Side-chain changes in a minibinder designed against a rhodanese domain-containing protein

The starting design was a 65-residue helical minibinder that lay with its second and third helices against the target, a rhodanese domain-containing protein from a viral metagenome. All structures and binding outcomes described here were computed, and none was measured experimentally.

Target sequence: MGNIPIQRINFEDIQFAQKNESLIINTLPSTEQSLLIQGTISWEKETKAVEVAIQKKESIFVYGRHCNDETIYLKYEQIRKLGGKVYLYAGGLFEWLLLQDIYGSSFPTTSTFKTIDLLKYKPPTLLNTKYLTYSWQEDC

Starting binder sequence: SLRAEFRAANVTSLAELYEFLRRILKSAVALAAANPGDPEIERFSKRRTDEALRLYHQFAREYFQ

A model of the two together, with the target as the first chain:
């Protein structure tokens, strides 16, 4: 069994896609659509936009939540079977938001709020917990 | 090295990974900003950025379920 090469791209390719107004779609759940990479088409318009891009033989850029979000590969297969040119931004929204936090306007998003709930991704501070209770795992 | 720093940080979740990477990248940007036009520092800052993202792609899989 041979592996079919998957067309993975980096954040610079997404920046290029933004400048060229290429089709950018996401695979995040419908409840997580409030903060996306700038230029991402709304999920309600995705099916028609993908059909049009395939007809025009235009590139389609896909990203998910993070580098281990396997939903992008399902979308990849779906578009490839329809004859589409599809590229996967494996770093996903996680990487983009990290880069926006650091570099700012080079990584624009669809909202001016910082709507990502960092508490969802941020455990208690290691410095406050780990250094004070090095054996806390054993005491719990 | 960045891998040694990562091991010492004992990252155990995606949120902790985000904060670790953020710290590294902010430090690299601050260094470059403090030394404008220094090509060795610019290359170091770029290399740190590339290494941090590579670390995300290489090791983050352990933290996703």
């Amino acid at each position: 069994m041979g592996n079919i090469p998957i067309q993975r791209i980096n954040f610079e390719d997404i920046q290029f896609a933004q400048k060229n107004e290429s089709l950018i779609i996401n695979t995040l759940p419908s409840t997580e659509q409030s903060l996306l990479i700038q230029g991402t088409i709304s999920w309600e318009k995705e099916t028609k936009a993908v059909e049009v891009a395939i007809q025009k033989k235009e590139s389609i850029f896909v990203y998910g939540r993070h580098c281990n979000d396997e939903t992008i590969y399902l979308k990849y297969e779906q578009i490839r079977k329809l004859g589409g040119k599809v590229y996967l931004y494996a770093g996903g929204l996680f990487e983009w938001l990290l880069l926006q936090d650091i570099y700012g306007s080079s990584f624009p998003t669809t909202s001016t709020f910082k709507t990502i709930d960092l508490l969802k991704y941020k455990p208690p501070t290691l410095l406050n917990t780990k250094y004070l209770t090095y054996s806390w795992q054993e005491d719990c | 090295s960045l891998r040694a720093e990562f091991r010492a940080a004992n990252v155990t979740s995606l949120a902790e990974l985000y904060e670790f990477l953020r710290r590294i990248l902010k430090s690299a940007v601050a260094l470059a900003a403090a030394n404008p036009g220094d090509p060795e520092i610019e290359r170091f800052s770029k290399r740190r950025t590339d290494e941090a993202l590579r670390l995300y792609h290489q090791f983050a899989r352990e933290y996703f379920q």

Along binder helix 2, L14, Y18, L21, L25, K26 and V29 covered a largely hydrophobic target surface that included F94, L98, I102 and Y103. Binder Y18 also hydrogen-bonded to target D101, with which binder R22 formed a salt bridge. From helix 3, Y56 lay against target F94 and E95 and hydrogen-bonded to the target backbone at C67 and G91, while binder H57 hydrogen-bonded to target E95. Binder R61 and F64, in the following loop, met target N68. Each trial changed the baseline, meaning the best binder so far, and changes were carried forward only if the variant ranked higher.

Trial 1, Y18V+R22E+L25E+V29I, ranked far lower. The variant could not be placed reliably on the target. The changes removed both side chains that bonded to target D101 and put negative charges at position 22, beside that aspartate, and at position 25, which had covered target L98 and I102. Any of these could have contributed.

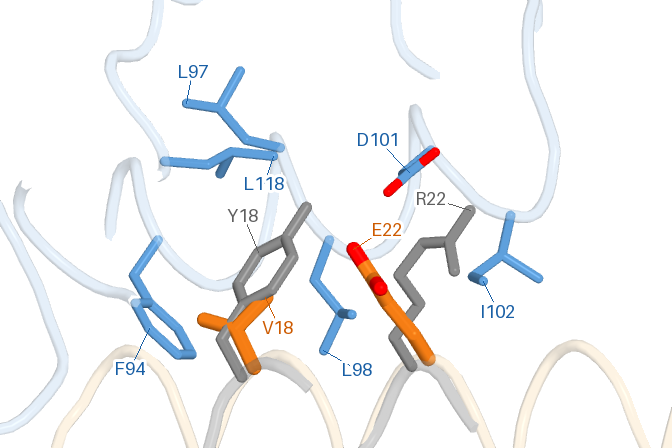
Y18V and R22E laid onto the earlier pose near target F94, L98 and D101, with old side chains gray, new ones orange and target residues blue. In every panel, a dashed line is a polar contact in that particular model; the description keeps to bonds found in a majority of the models.

In trial 2, L14I+E16F+V29E was predicted to be severely damaging. No dependable binding arrangement emerged. Binder L14 had touched target H66, F94 and Y121, whereas E16 had no lasting partner. A branched isoleucine may have fitted differently, and glutamate at 29 seemed ill suited to the nonpolar surface of target I102 and Y103.

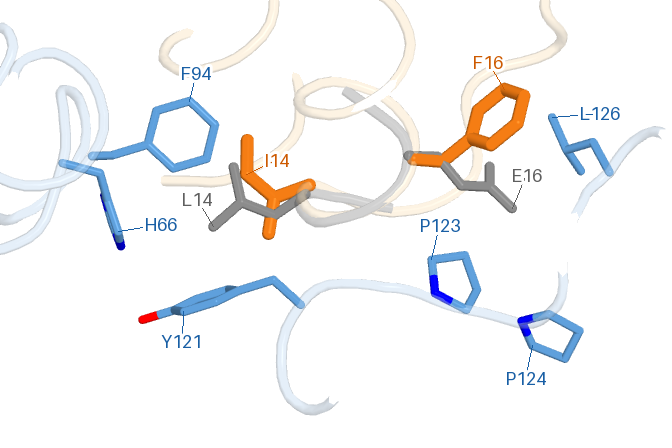
L14I and E16F laid onto the earlier pose, with target H66, F94 and Y121.

Trial 3 combined A15H+E16T+E19N, which was predicted to be tolerated, with little change in rank. None of these helix 2 positions had held a persistent contact. The binder settled somewhat differently, with H15 reaching target L118 and binder H57 meeting target C67, but these additions brought no evident benefit and the baseline stood.

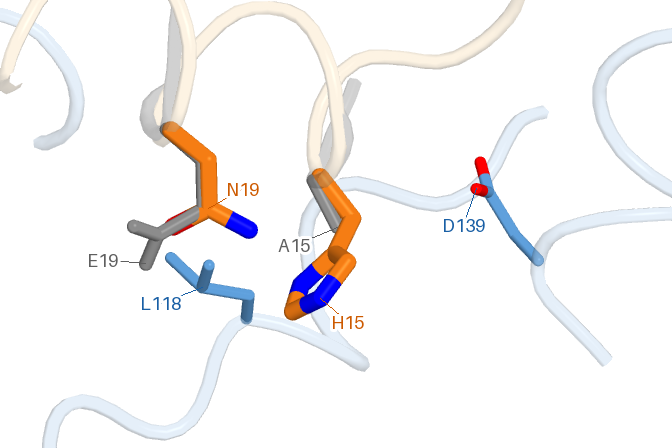
A15H and E19N near target L118 and D139, with the old binder laid onto the new pose.

N10A+S13Y+L14K, in trial 4, ranked far below the baseline. Its position on the target was uncertain. In the binder loop before helix 2, N10 had been free of the target and S13 had only grazed target P123. The likelier cause was a charged lysine where L14 had met the ring of target F94, although the bulky tyrosine could also have interfered.

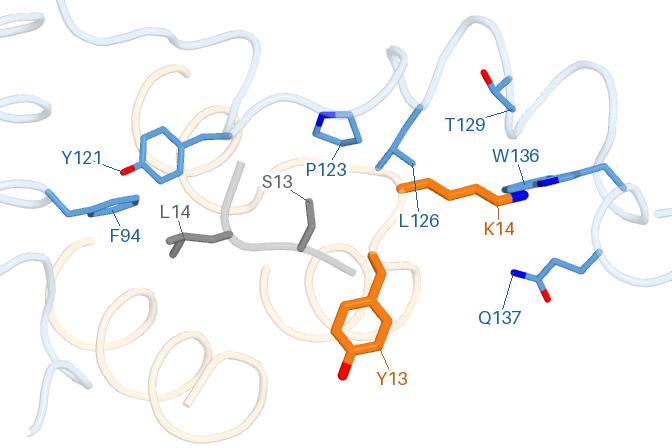
L14K and S13Y laid onto the earlier pose, with target F94, Y121 and P123.

Trial 5, N10G+L25M+A32K, ranked higher and became the baseline. Binder M25 covered target L98 and I102 as leucine had, while G10 and K32 stayed clear of the interface. In a slightly altered arrangement, binder T49 rested against target Y103, and binder L14 and H57 lost touch with target Y121 and A90, respectively. Flexible, nonpolar methionine may have fitted the patch better, but its effect was not isolated.

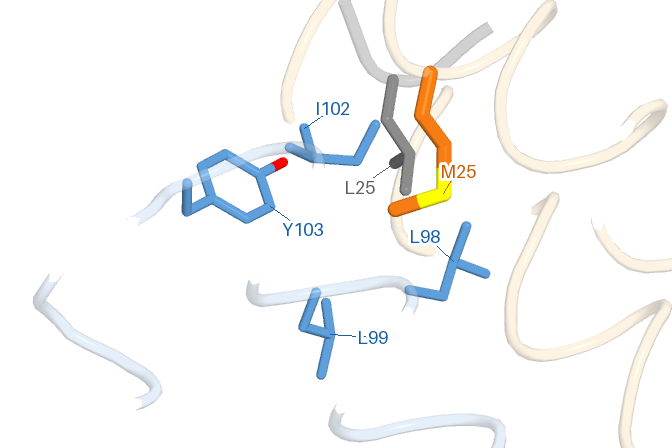
L25M with target L98, L99, I102 and Y103.

In trial 6, A15R+A60P was predicted to be advantageous, and both changes were carried forward. Binder R15 reached target L119, which alanine had not, plausibly through the long nonpolar stem of arginine. Binder Y18 also gained L119. In the loop after helix 3, P60 gave up alanine's contact with target C67, while neighbouring R61 formed a salt bridge with target E70. Binder T49 and L53 no longer rested on target Y103 and F11, respectively. Either the extended interface or a stiffer loop could have helped.

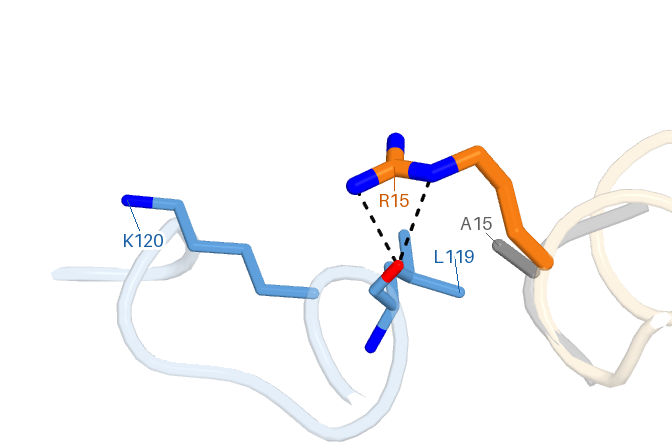
A15R near target L119 and K120, with the old binder laid onto the new pose.

The changes of trial 7, F6L+R15N+Y18Q+E62T, ranked much lower. They yielded no trustworthy complex. Binder F6 and E62 had been outside the interface, but Y18 had touched target F94, L97, L98 and L119 and hydrogen-bonded to D101 and the L97 backbone. Glutamine can form hydrogen bonds but lacks that broad ring, and the short N15 was probably unable to reach target L119.

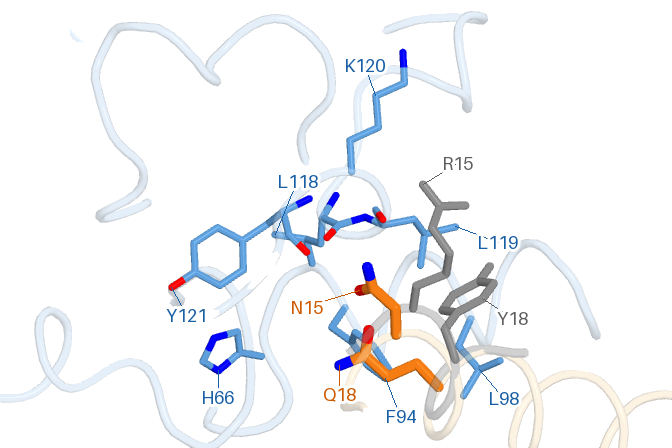
Y18Q and R15N laid onto the earlier pose, with target F94, L98 and L119.

Trial 8 introduced R3Q+Y18S+L21E+Y56D and was predicted to be highly damaging. The binder found no well-defined placement. Although R3 had no target partner, binder Y18, L21 and Y56 had all touched target F94. Small or acidic replacements presumably stripped its nonpolar cover, and D56 would also have brought a like charge near target E95.

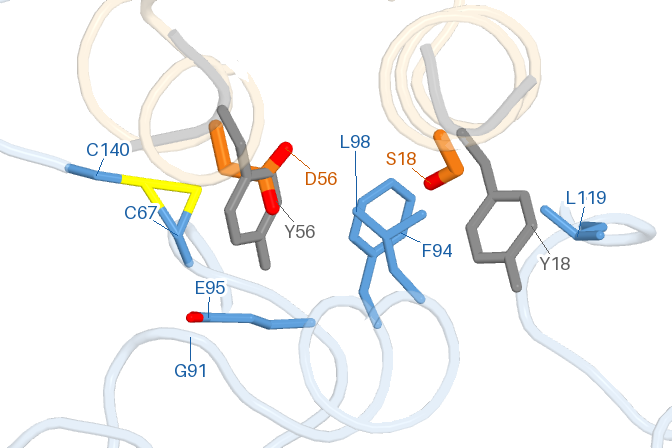
Y56D and Y18S laid onto the earlier pose, with target C67, G91, F94, E95 and L98.

With R22E+L55H, trial 9 fell far lower in rank. The complex could not be modelled with confidence. Binder L55 had no regular target contact, whereas R22 had paired with target D101, so exchanging attraction for repulsion was the simplest explanation. An effect of H55 on the binder's own fold could not be excluded.

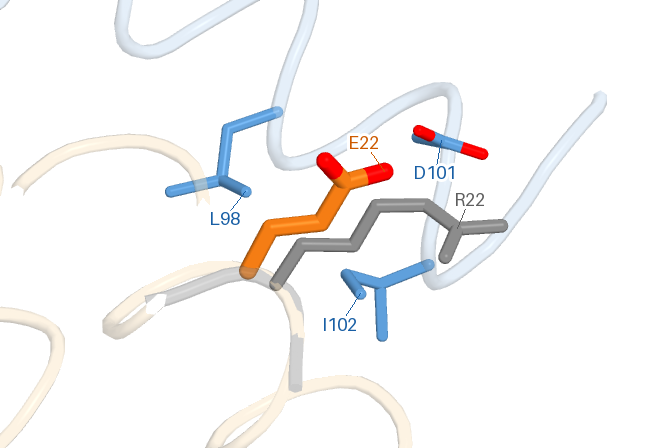
R22E laid onto the earlier pose, with target L98, D101 and I102.

R3M+F59L+R61P+E62R ranked higher in trial 10 and replaced the baseline. Binder P61 kept the contact with target N68 but lost arginine's salt bridge to target E70. L59 lost phenylalanine's faint touch on target N68, and M3 and R62 made no sustained contacts. The contacts did not explain the gain, though a second proline may have steadied the loop.

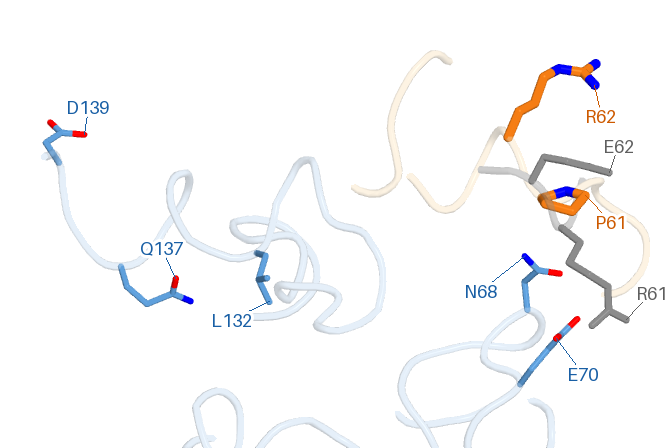
R61P and E62R with target N68, E70 and D139.

Trial 11, V29Y+E51D, was predicted to be tolerated and left the baseline in place. Binder V29 had by then touched only target Y103, and tyrosine reached I102 as well. Binder R22 gained target L98, while position 51 remained outside the interface. This edge of the site apparently had room for a ring without rewarding it.

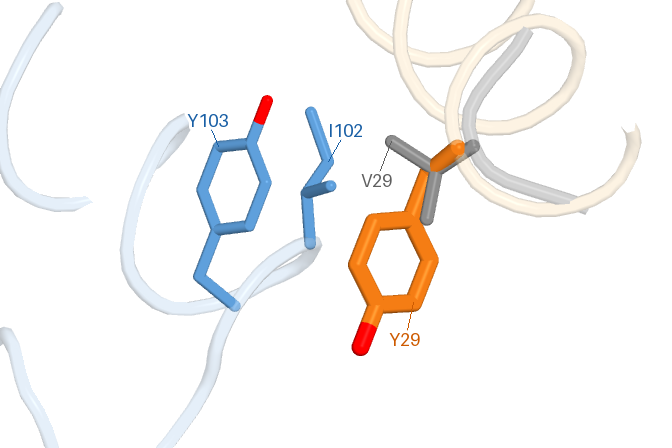
V29Y with target I102 and Y103.

In trial 12, L17K+Y18F+M25L+F64N ranked far lower. No reliable placement was obtained. Phenylalanine kept the ring at 18 but lacked the hydroxyl for bonding to target D101 and the L97 backbone. K17 put a charge where leucine had touched target F94, and N64 removed a ring from target H66, C67 and N68. M25L restored the starting residue. The loss could not be assigned to any one change.

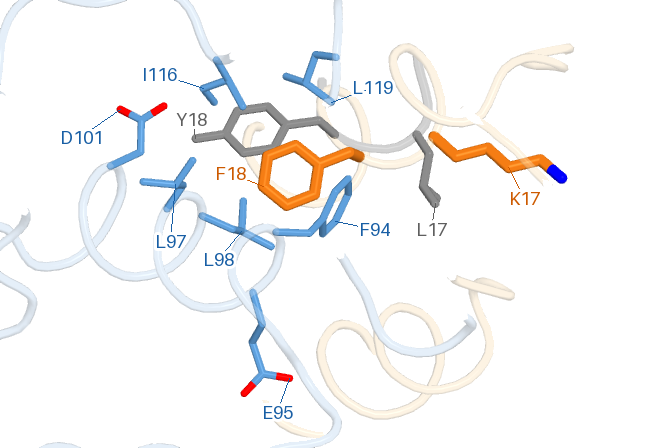
Y18F and L17K laid onto the earlier pose, with target F94, L97, D101 and L119.

Trial 13, R15Q+L17H+R22F, was predicted to be strongly damaging. The binding arrangement was left unresolved. Phenylalanine could not replace the salt bridge from binder R22 to target D101. Histidine offered target F94 a more polar neighbour than leucine, and Q15 may have fallen short of target L119.

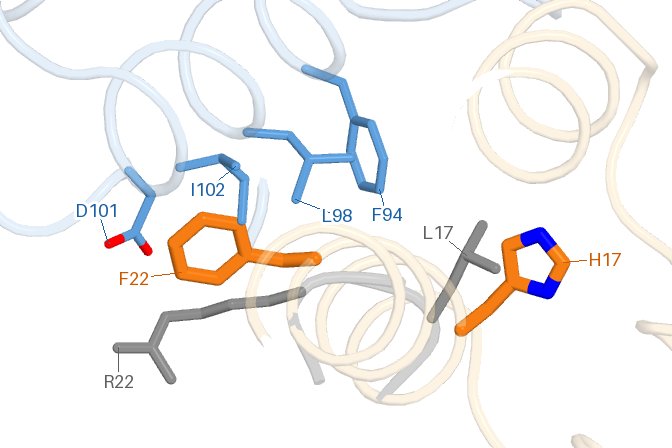
R22F and L17H laid onto the earlier pose, with target F94, L98 and D101.

The variant in trial 14, L14N+R15P+K26M+Q65I, ranked much lower. It too lacked a credible placement. Binder L14 had touched target H66, F94 and L119, a mostly nonpolar setting for asparagine, and proline at 15 may have disturbed the start of helix 2. Methionine could not reproduce the hydrogen bond from binder K26 to the backbone of target D101. Binder Q65 had no stable partner.

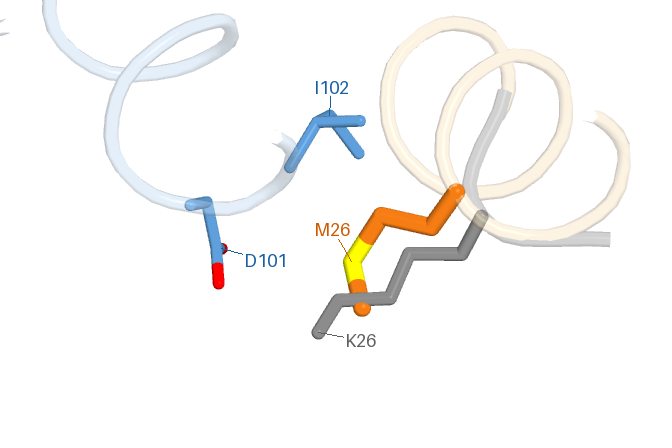
K26M laid onto the earlier pose, with target D101 and I102.

T12Q+E40D left the rank essentially unchanged in trial 15, and the baseline was retained. Neither the loop position nor the helix 3 position held a contact before or after, consistent with polar exchanges away from the interface mattering little.

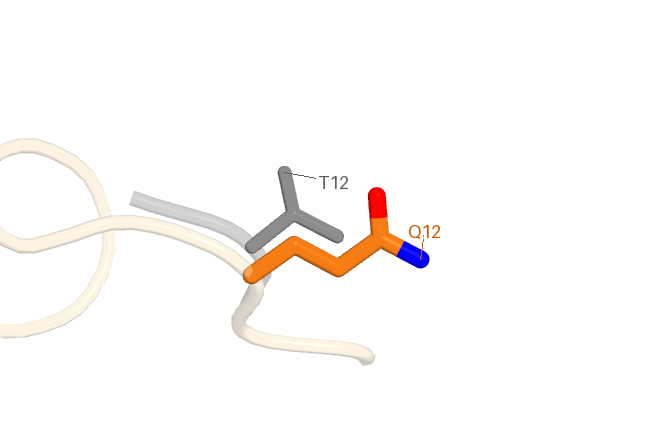
T12Q, with no target residue close enough to be drawn.

Trial 16, L14S+Y56T, was predicted to be very damaging. The binder moved, with S14 only brushing target F94 and T56 only brushing target C67, F94 and E95. The tyrosine's hydrogen bonds to the target backbone at C67 and G91 were gone. New contacts from binder R22 to target I102, and from binder L53 to target F11 and L99, did not compensate. Together, the smaller side chains appeared too short to fill the space around target F94.

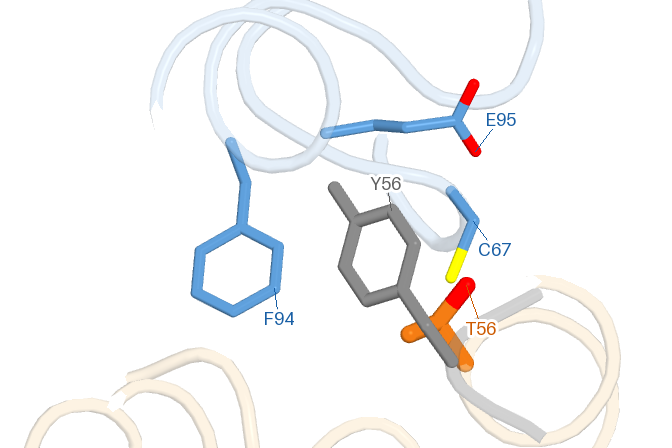
Y56T near target C67, F94 and E95, with the old binder laid onto the new pose.

In trial 17, R15K+L17M+L53H+Y56R ranked far lower. No convincing complex resulted. The first two changes were chemically mild, at positions facing target L119 and F94. H53 replaced a leucine lying against target E95. Arginine at 56 might have paired with that glutamate, but probably could not match tyrosine's flat ring and its bonds to the target backbone.

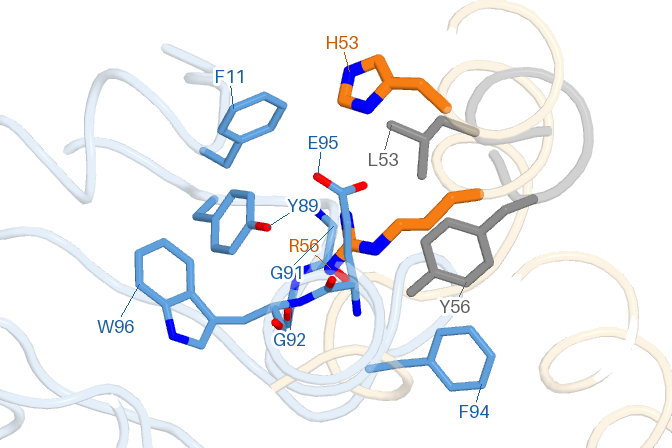
Y56R and L53H laid onto the earlier pose, with target G91, F94 and E95.

L14W+R22F+Y56I+P61N, tested in trial 18, was predicted to be severely damaging. Where the binder would sit remained unclear. The new side chains at 22 and 56 were hydrophobic but could form neither the salt bridge to target D101 nor the hydrogen bonds to target C67 and G91. W14 added bulk near target F94, and N61 removed the proline beside target N68.

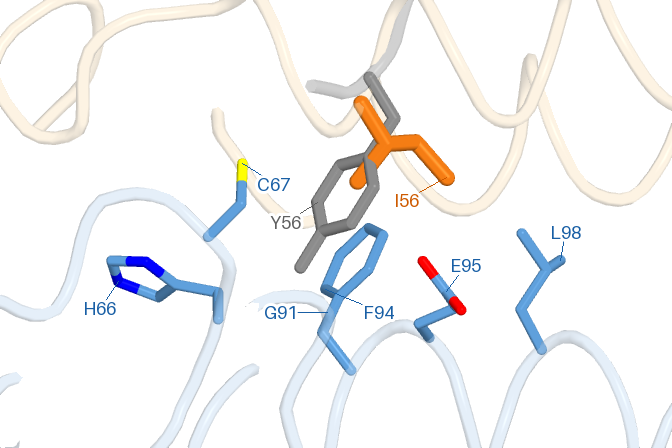
Y56I laid onto the earlier pose, with target C67, G91, F94 and E95.

Trial 19, L14W+R15A+M25L+P61R, ranked far below the baseline. In a displaced arrangement, binder W14 kept target H66 and F94, lost L119 and spread onto C67 and N68. Binder F64 lost its contacts with target H66, C67 and N68, suggesting that tryptophan had crowded it out. The other changes restored starting residues: A15 only skimmed target L118 and L119, L25 still covered target L98 and I102, and R61 regained the salt bridge to target E70.

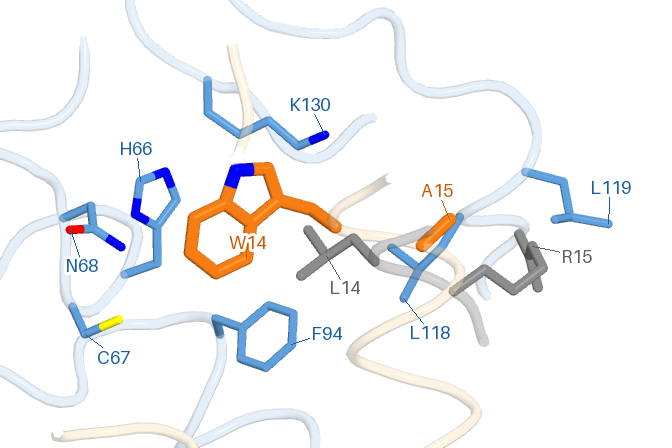
L14W and R15A with target H66, C67, N68, F94 and L119.

The best design was that of trial 10, carrying R3M+N10G+A15R+L25M+A32K+F59L+A60P+R61P+E62R. It ranked far higher than the start, and its interface was predicted with confidence.

Final binder sequence: SLMAEFRAAGVTSLRELYEFLRRIMKSAVALKAANPGDPEIERFSKRRTDEALRLYHQLPPRYFQ

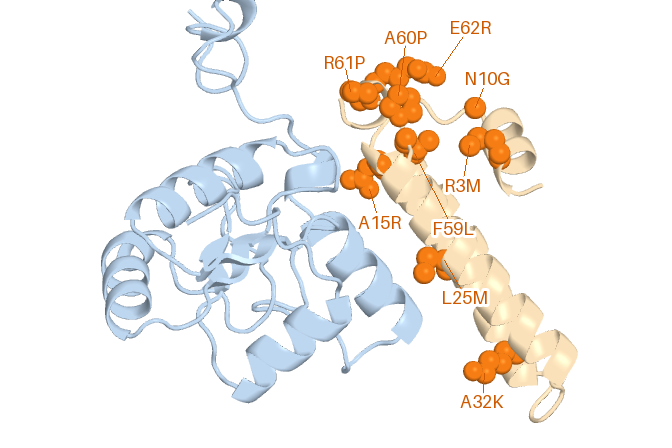
The final complex, with the target pale blue, the binder pale orange and side chains that differ from the start as orange spheres.

Since changes always came in groups, the preferences of this target were inferred from contacts and recurring outcomes. The predictions favored nonpolar cover for target F94, L98 and I102, supplied by binder L14, L17, L21 and M25. They favored tyrosines at binder positions 18 and 56, each combining a ring against target F94 with hydrogen bonds, to target D101 and the L97 backbone from Y18 and to the C67 and G91 backbone from Y56. Binder R22 and K26 suited target D101, while binder L53 and H57 served target E95.

At the margins, the favored design had R15 reaching target L119, valine at 29 (where tyrosine was tolerated), and a loop with P60 and P61 that held F64 against target H66, C67 and N68. The predictions argued against replacing L14 or either tyrosine, removing the positive charge at 22, or placing charges on the hydrophobic patch. Added contacts alone did not ensure a higher rank.